Tuning a minibinder against a Veillonella nucleotidyltransferase

A phenylalanine stands out from a helix of the target, a predicted nucleotidyltransferase from Veillonella, in a patch it shares with a tyrosine, glutamates and lysines. A 63-residue helical minibinder was mutated against this patch. All structures and binding outcomes here came from computation, and none was measured.

Target sequence: MVQNLDVIKIKALPILKEANVSSAYIFGSHARGEATEFSDIDLLIDYGASTKSMFELSELKYKLAKALNKSVDLVSTNSLRNDYFSKQINKDKICILGE

Starting binder: SISREELRRIMREAVRVIAEKHNLSDEDYQEMEDYFAEKVEKDVDVEDVLELFLFIARELSKQ

A model of the two together, with the target as the first chain:
Amino acid sequence: MVQNLDVIKIKALPILKEANVSSAYIFGSHARGEATEFSDIDLLIDYGASTKSMFELSELKYKLAKALNKSVDLVSTNSLRNDYFSKQINKDKICILGE
Amino acid sequence: SISREELRRIMREAVRVIAEKHNLSDEDYQEMEDYFAEKVEKDVDVEDVLELFLFIARELSKQ
């Protein structure tokens, strides 16, 4: 069963706020309306000035995956480049936390 | 019911085993040990700490 964007937002927001992220976006197949029951949920996260360890990032991923009952891929806004992949993310993304 | 001291011992050993299994750098091993030491002190729900540890161990196995 493919979750709609409003459901994903409702489930993810408390976890994202607890993690003190600056903003978050859904991208990829869920944002394009192309998701299947096998699709991961792709999130673009702006951590702001905070530097998170690999383990803090894994904890965030764990909490989101548990709440959404789906695998979650996290991409940091700081990791985006001026390449095709990054451009597609910026084109498709839908804000769920922040502006 | 497991005591906090016992949980500390279990988590240190679990982290050591995983760090050796995956050949973590000294820096990553120290970060993992510090991270779980903090979890044990602040988060009293043993099941949540253990579930998180197992999740991270599985993520390391995917590399």
């Amino acid at each position: 069963m493919v979750q709609n964007l409003d459901v994903i937002k409702i489930k993810a927001l408390p976890i994202l706020k607890e993690a003190n992220v600056s903003s978050a976006y859904i991208f990829g197949s869920h944002a394009r309306g192309e998701a299947t029951e096998f699709s991961d949920i792709d999130l673009l996260i702006d951590y702001g000035a905070s530097t998170k360890s690999m383990f803090e990032l894994s904890e965030l991923k764990y909490k989101l995956a548990k709440a959404l009952n789906k695998s979650v891929d996290l991409v940091s806004t700081n990791s985006l480049r001026n390449d095709y992949f990054s451009k597609q993310i910026n084109k498709d993304k839908i804000c769920i936390l922040g502006e | 019911s497991i005591s906090r001291e016992e949980l500390r011992r279990i988590m240190r050993e679990a982290v050591r085993v995983i760090a050796e299994k995956h050949n973590l750098s000294d820096e990553d091993y120290q970060e993992m040990e510090d991270y779980f030491a903090e979890k044990v002190e602040k988060d009293v729900d043993v099941e949540d700490v253990l579930e998180l540890f197992l999740f991270i161990a599985r993520e390391l196995s995917k590399q």

At the start, the binder's Glu31, Met32, Tyr35 and Ile56 surrounded that phenylalanine, target Phe55. The binder's Leu52 and its own Phe55 lay against target Tyr62.

When Lys39Asn and Phe55Trp were applied to the starting binder, its hold on the target was predicted to weaken. Lys39 had formed a salt bridge with target Glu59, and binder Phe55 had rested on target Lys61 and Tyr62. The mutant had no reliable docked position, and either the lost charge or the larger ring could have been responsible.

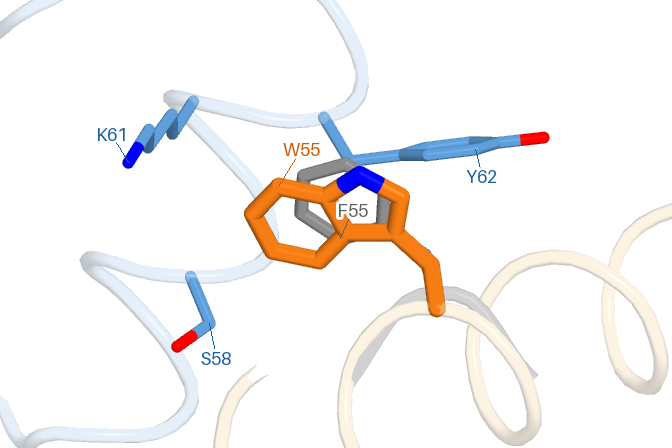
Binder Phe55Trp near target Ser58, Lys61 and Tyr62, with the old side chain gray, the new one orange and target residues blue. The close-ups each come from a single predicted structure, whose polar contacts are dashed; the text counts only contacts that most of the models share.

Here is what Leu52Val did: it lowered predicted affinity. Leu52, on the binder's third helix, had nestled against target Glu59 and Tyr62. With valine the binder could not be placed with confidence, perhaps because the shorter side chain left a gap.

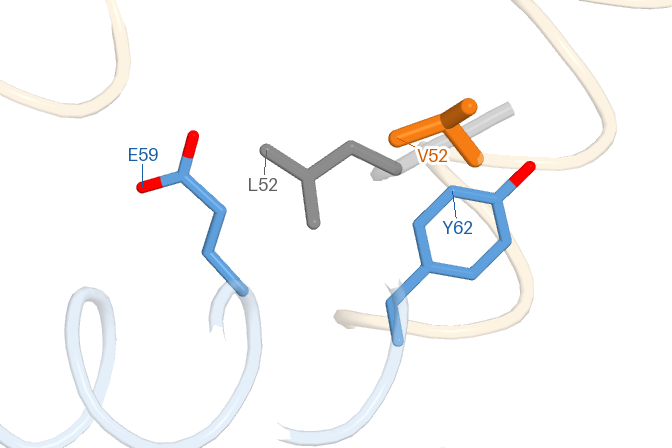
Binder Leu52Val near target Glu59 and Tyr62.

Phe55Ser rendered the binder less sticky in the model. Small, polar serine could hardly replace a ring lying along target Lys61 and Tyr62, which may explain why no dependable complex emerged.

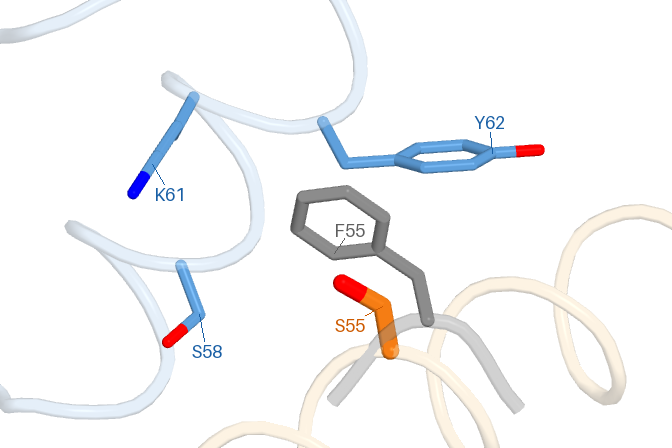
Binder Phe55Ser near target Ser58, Lys61 and Tyr62.

With Leu52Ile and Ile56Asn together, expected affinity decreased. Ile56 had touched target Phe55 and Ser58, and the mutant's placement was uncertain. One mutation moved a branch point and the other put an amide beside a hydrophobic ring, but their effects could not be separated.

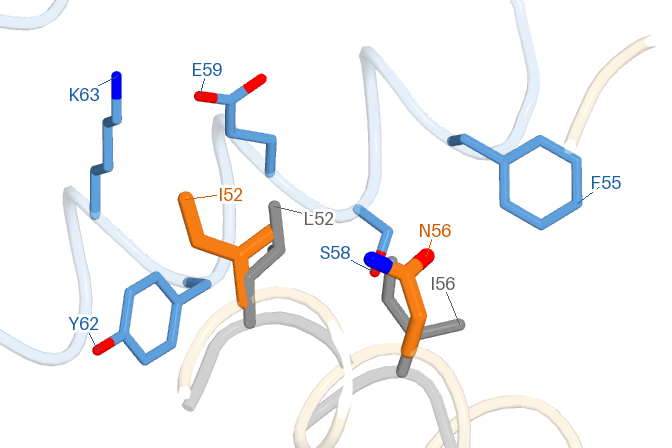
Binder Leu52Ile and Ile56Asn near target Phe55, Ser58, Glu59, Tyr62 and Lys63.

When Glu5Arg and Ser61Ala were applied, predicted binding strengthened, and this mutant became the best design so far. Neither position touched the target consistently before or after, although binder Glu51 gained packing against target Tyr62. Alanine favors helices and may have steadied the third one, but neither mutation could be credited alone.

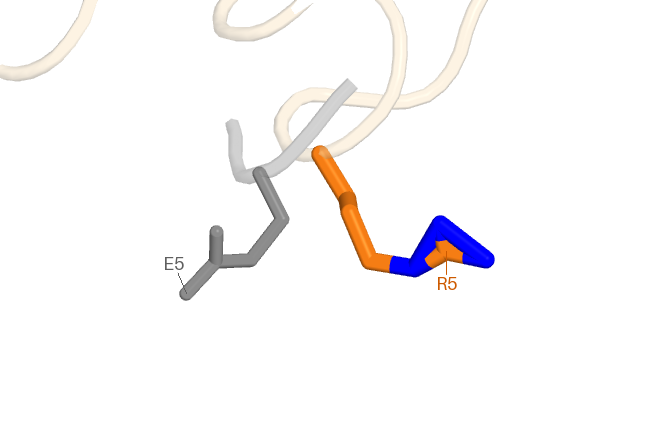
Binder Glu5Arg, with no target residue close enough to draw.

Ala37Glu, made on that new background, lowered computed affinity. Neither side chain at this second-helix position kept contact with the target, so the contacts left the loss unexplained.

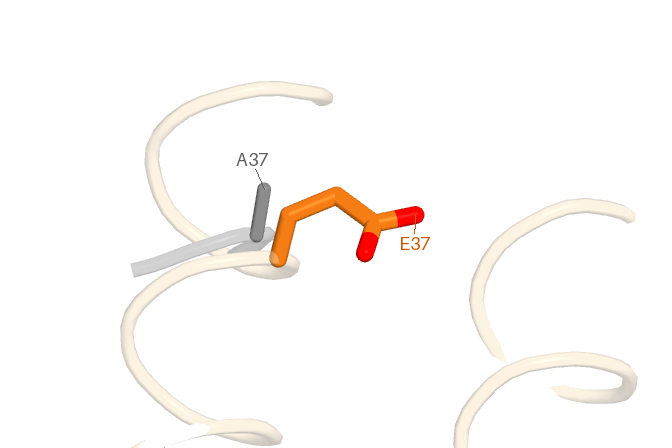
Binder Ala37Glu, with no target residue within drawing range.

Glu20Lys with Glu41Asp left the modelled binder about as sticky as the best design so far. Both positions, on the first and second helices, stayed out of the interface, and the pair was not kept.

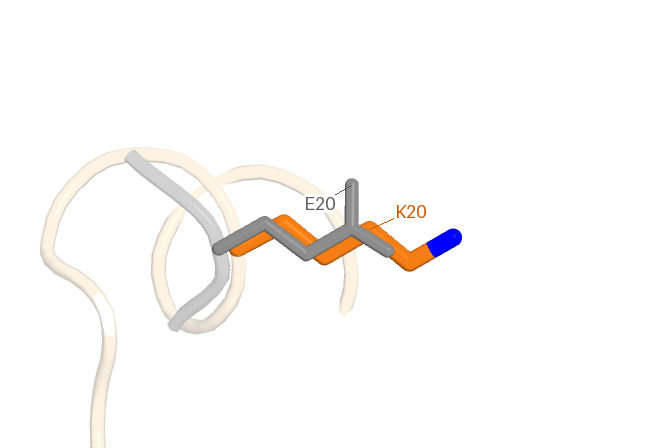
Binder Glu20Lys, with no target residue near enough to show.

In the case of Leu52His, predicted affinity decreased. Leucine's fit against target Glu59 and Tyr62 gave way to an unsettled complex. A flat, polar ring was presumably a poor substitute for a flexible hydrocarbon.

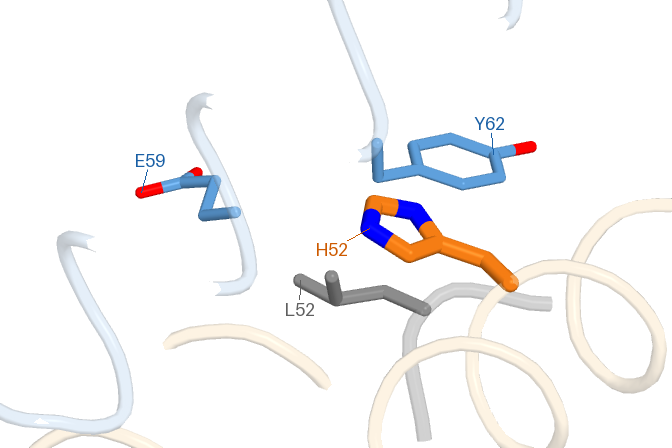
Binder Leu52His near target Glu59 and Tyr62.

When Glu51His and Leu52Ile were applied, binding was expected to weaken. Ile52 kept leucine's partners, and binder Tyr35 picked up contact with target Glu56. His51 still leaned on target Tyr62 but lost glutamate's hydrogen bond to it and the salt bridge to target Lys66. Those losses were a plausible cause, though isoleucine may have contributed.

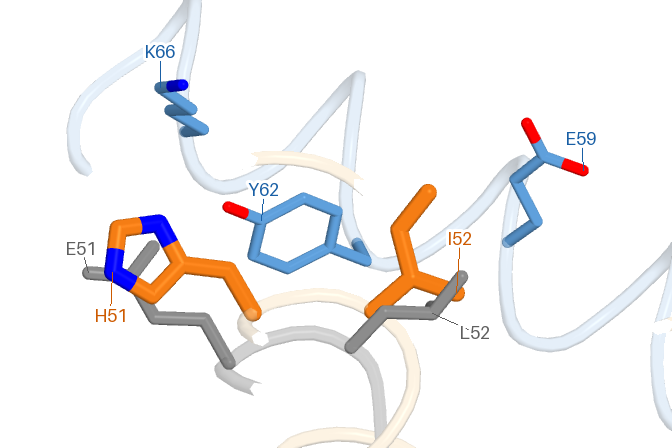
Binder Leu52Ile and Glu51His near target Glu59, Tyr62 and Lys66.

Arg5Lys kept computed affinity about the same and was not adopted. It exchanged one positive side chain for another on the first helix, and neither made lasting contact with the target.

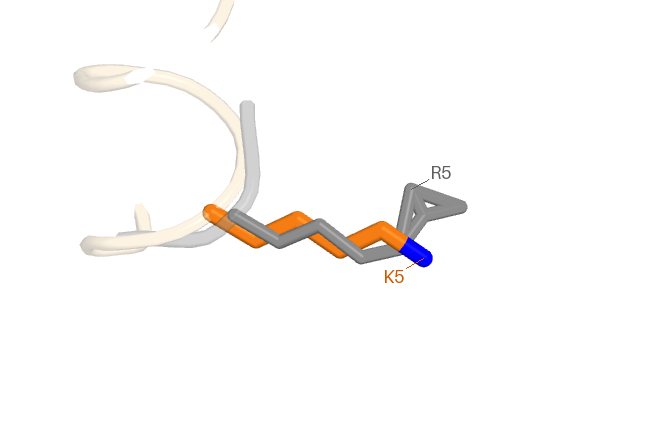
Binder Arg5Lys, with no target residue close enough to draw.

Tyr35Phe rendered the binder far stickier by prediction and gave the new best design so far. On the second helix, Tyr35 had pressed against target Phe55 and Glu59 and hydrogen-bonded to the latter. Phenylalanine gave up that bond, kept the packing and also touched target Glu56. A hydrogen bond has to repay the cost of stripping water from its partners, and this one may not have done so. Without the hydroxyl, the ring may also have seated better.

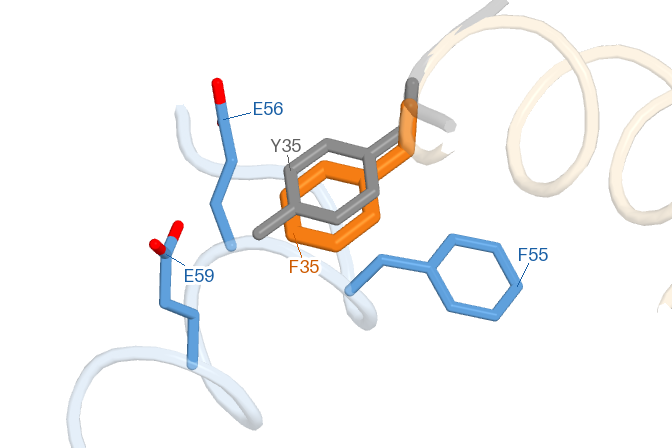
Binder Tyr35Phe near target Phe55, Glu56 and Glu59.

With Ile56Thr added, predicted affinity increased, and this mutation was carried forward too. Threonine retained isoleucine's contacts with target Phe55 and Ser58 while adding a hydrogen bond to Ser58. Its methyl group and hydroxyl seemed to suit a spot between a hydrophobic ring and a polar side chain.

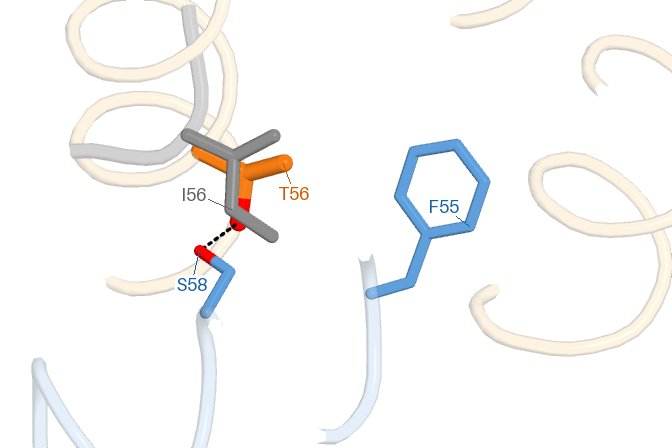
Binder Ile56Thr near target Phe55 and Ser58.

When Val44Thr was applied, modelled binding persisted essentially unchanged. This loop position had no regular target partner in either form, and valine was retained.

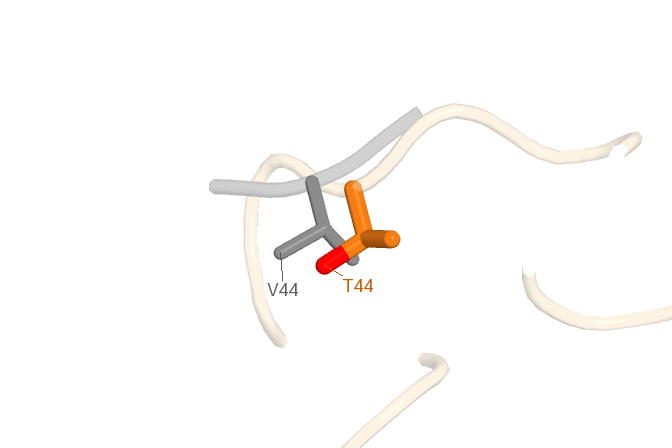
Binder Val44Thr, with no target residue within drawing range.

Here is what Phe35Tyr and Asp48Glu did together: they lowered predicted affinity. Tyrosine restored the hydrogen bond to target Glu59, and binder Glu31 gained one to target Ser53. However, Asp48 had been hydrogen-bonded to target Tyr62 and paired with target Lys66, whereas the longer glutamate merely rested on Tyr62. The result agreed with the earlier preference for Phe35, so the cost of Glu48 alone remained unclear.

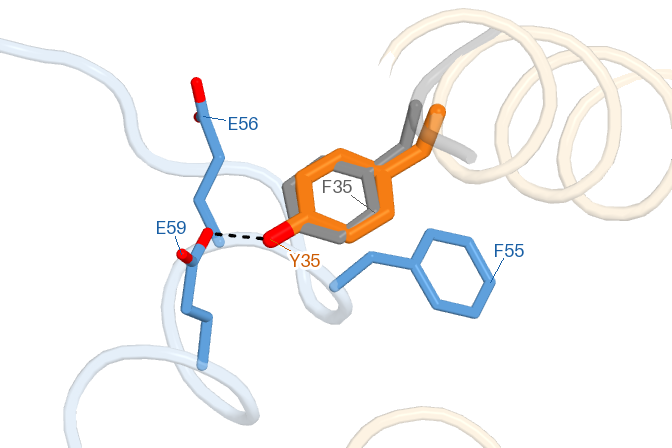
Binder Phe35Tyr near target Phe55, Glu56 and Glu59.

Phe35Tyr combined with Phe55Leu made the binder far less sticky in the model. No trustworthy arrangement replaced the two rings' contacts, at target Phe55, Glu56 and Glu59 for one and target Lys61 and Tyr62 for the other. Losing the flat face of binder Phe55 probably compounded the cost of tyrosine.

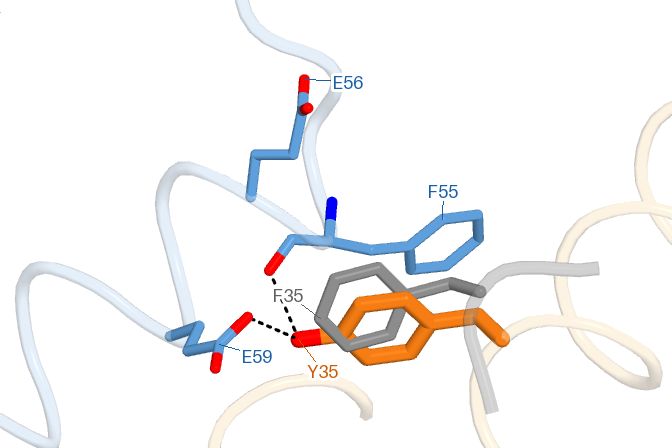
Binder Phe35Tyr beside target Phe55, Glu56 and Glu59.

In the case of Phe35Ile with Leu52Asp, expected affinity fell sharply, and the binder's position became doubtful. Isoleucine removed the ring beside target Phe55, while aspartate put a negative charge where leucine had touched the likewise negative target Glu59. Either could have been damaging.

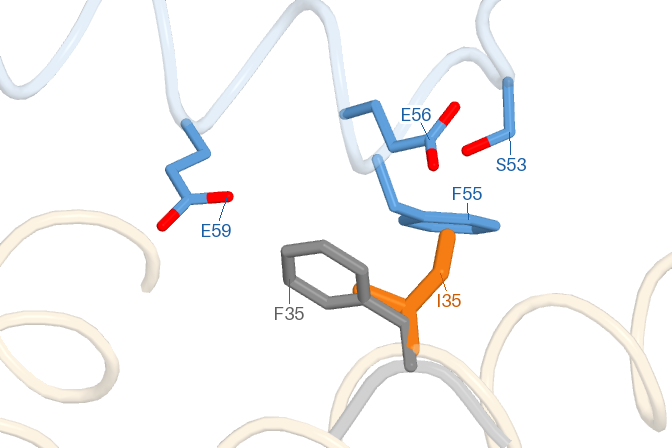
Binder Phe35Ile, laid onto the earlier design's pose, near target Ser53, Phe55, Glu56 and Glu59.

When Glu51Arg and Glu59Met were applied to the binder, predicted binding weakened. Arg51 still touched target Tyr62 but lost the hydrogen bond to it and the salt bridge to target Lys66. Met59 lay against target Ser58 and Lys61 without glutamate's salt bridge to that lysine. Binder Asp48 gained packing on target Tyr62, but added packing apparently did not make up for the lost charge pairs.

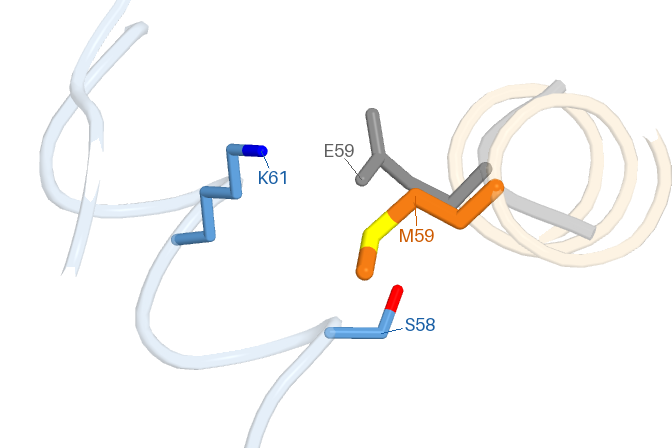
Binder Glu59Met near target Ser58 and Lys61.

The best design overall carried Glu5Arg, Tyr35Phe, Ile56Thr and Ser61Ala. It had a confidently modelled interface and was predicted to bind far better than the starting binder.

Final binder: SISRRELRRIMREAVRVIAEKHNLSDEDYQEMEDFFAEKVEKDVDVEDVLELFLFTARELAKQ

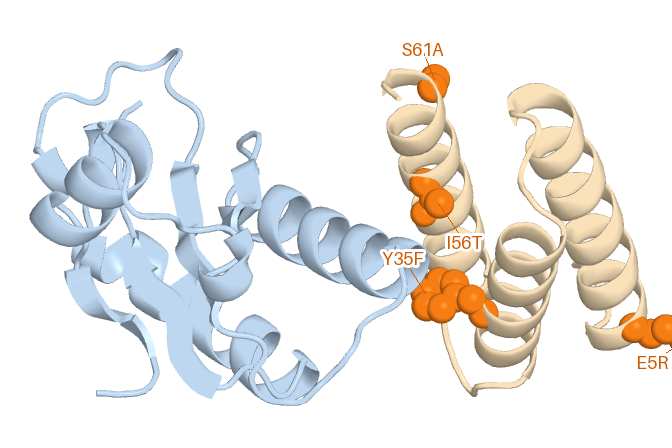
The final complex, with the target pale blue, the binder pale orange and side chains that differ from the start as orange spheres.

For this target, the predictions favored a hydrophobic center edged with complementary charges. Around target Phe55, they favored binder Phe35 over tyrosine, and Thr56, which also bonded to target Ser58. Binder Glu31 and Met32 completed that pocket but were never varied. Against target Tyr62, they favored Leu52 and the aromatic Phe55, since every mutant that altered either fared worse.

At the edge, the favored design placed Asp48 and Glu51 toward target Tyr62 and Lys66, binder Glu59 toward target Lys61, and Lys39 toward target Glu59. These residues were only replaced alongside other mutations, so their individual worth was less certain. Binder Lys62 sat near the like-charged target Lys61, an untested possible liability. The predictions argued against shrinking the side chains at binder positions 52 and 55 or making them polar, against giving up the charge pairs, and against assuming that every added hydrogen bond would help.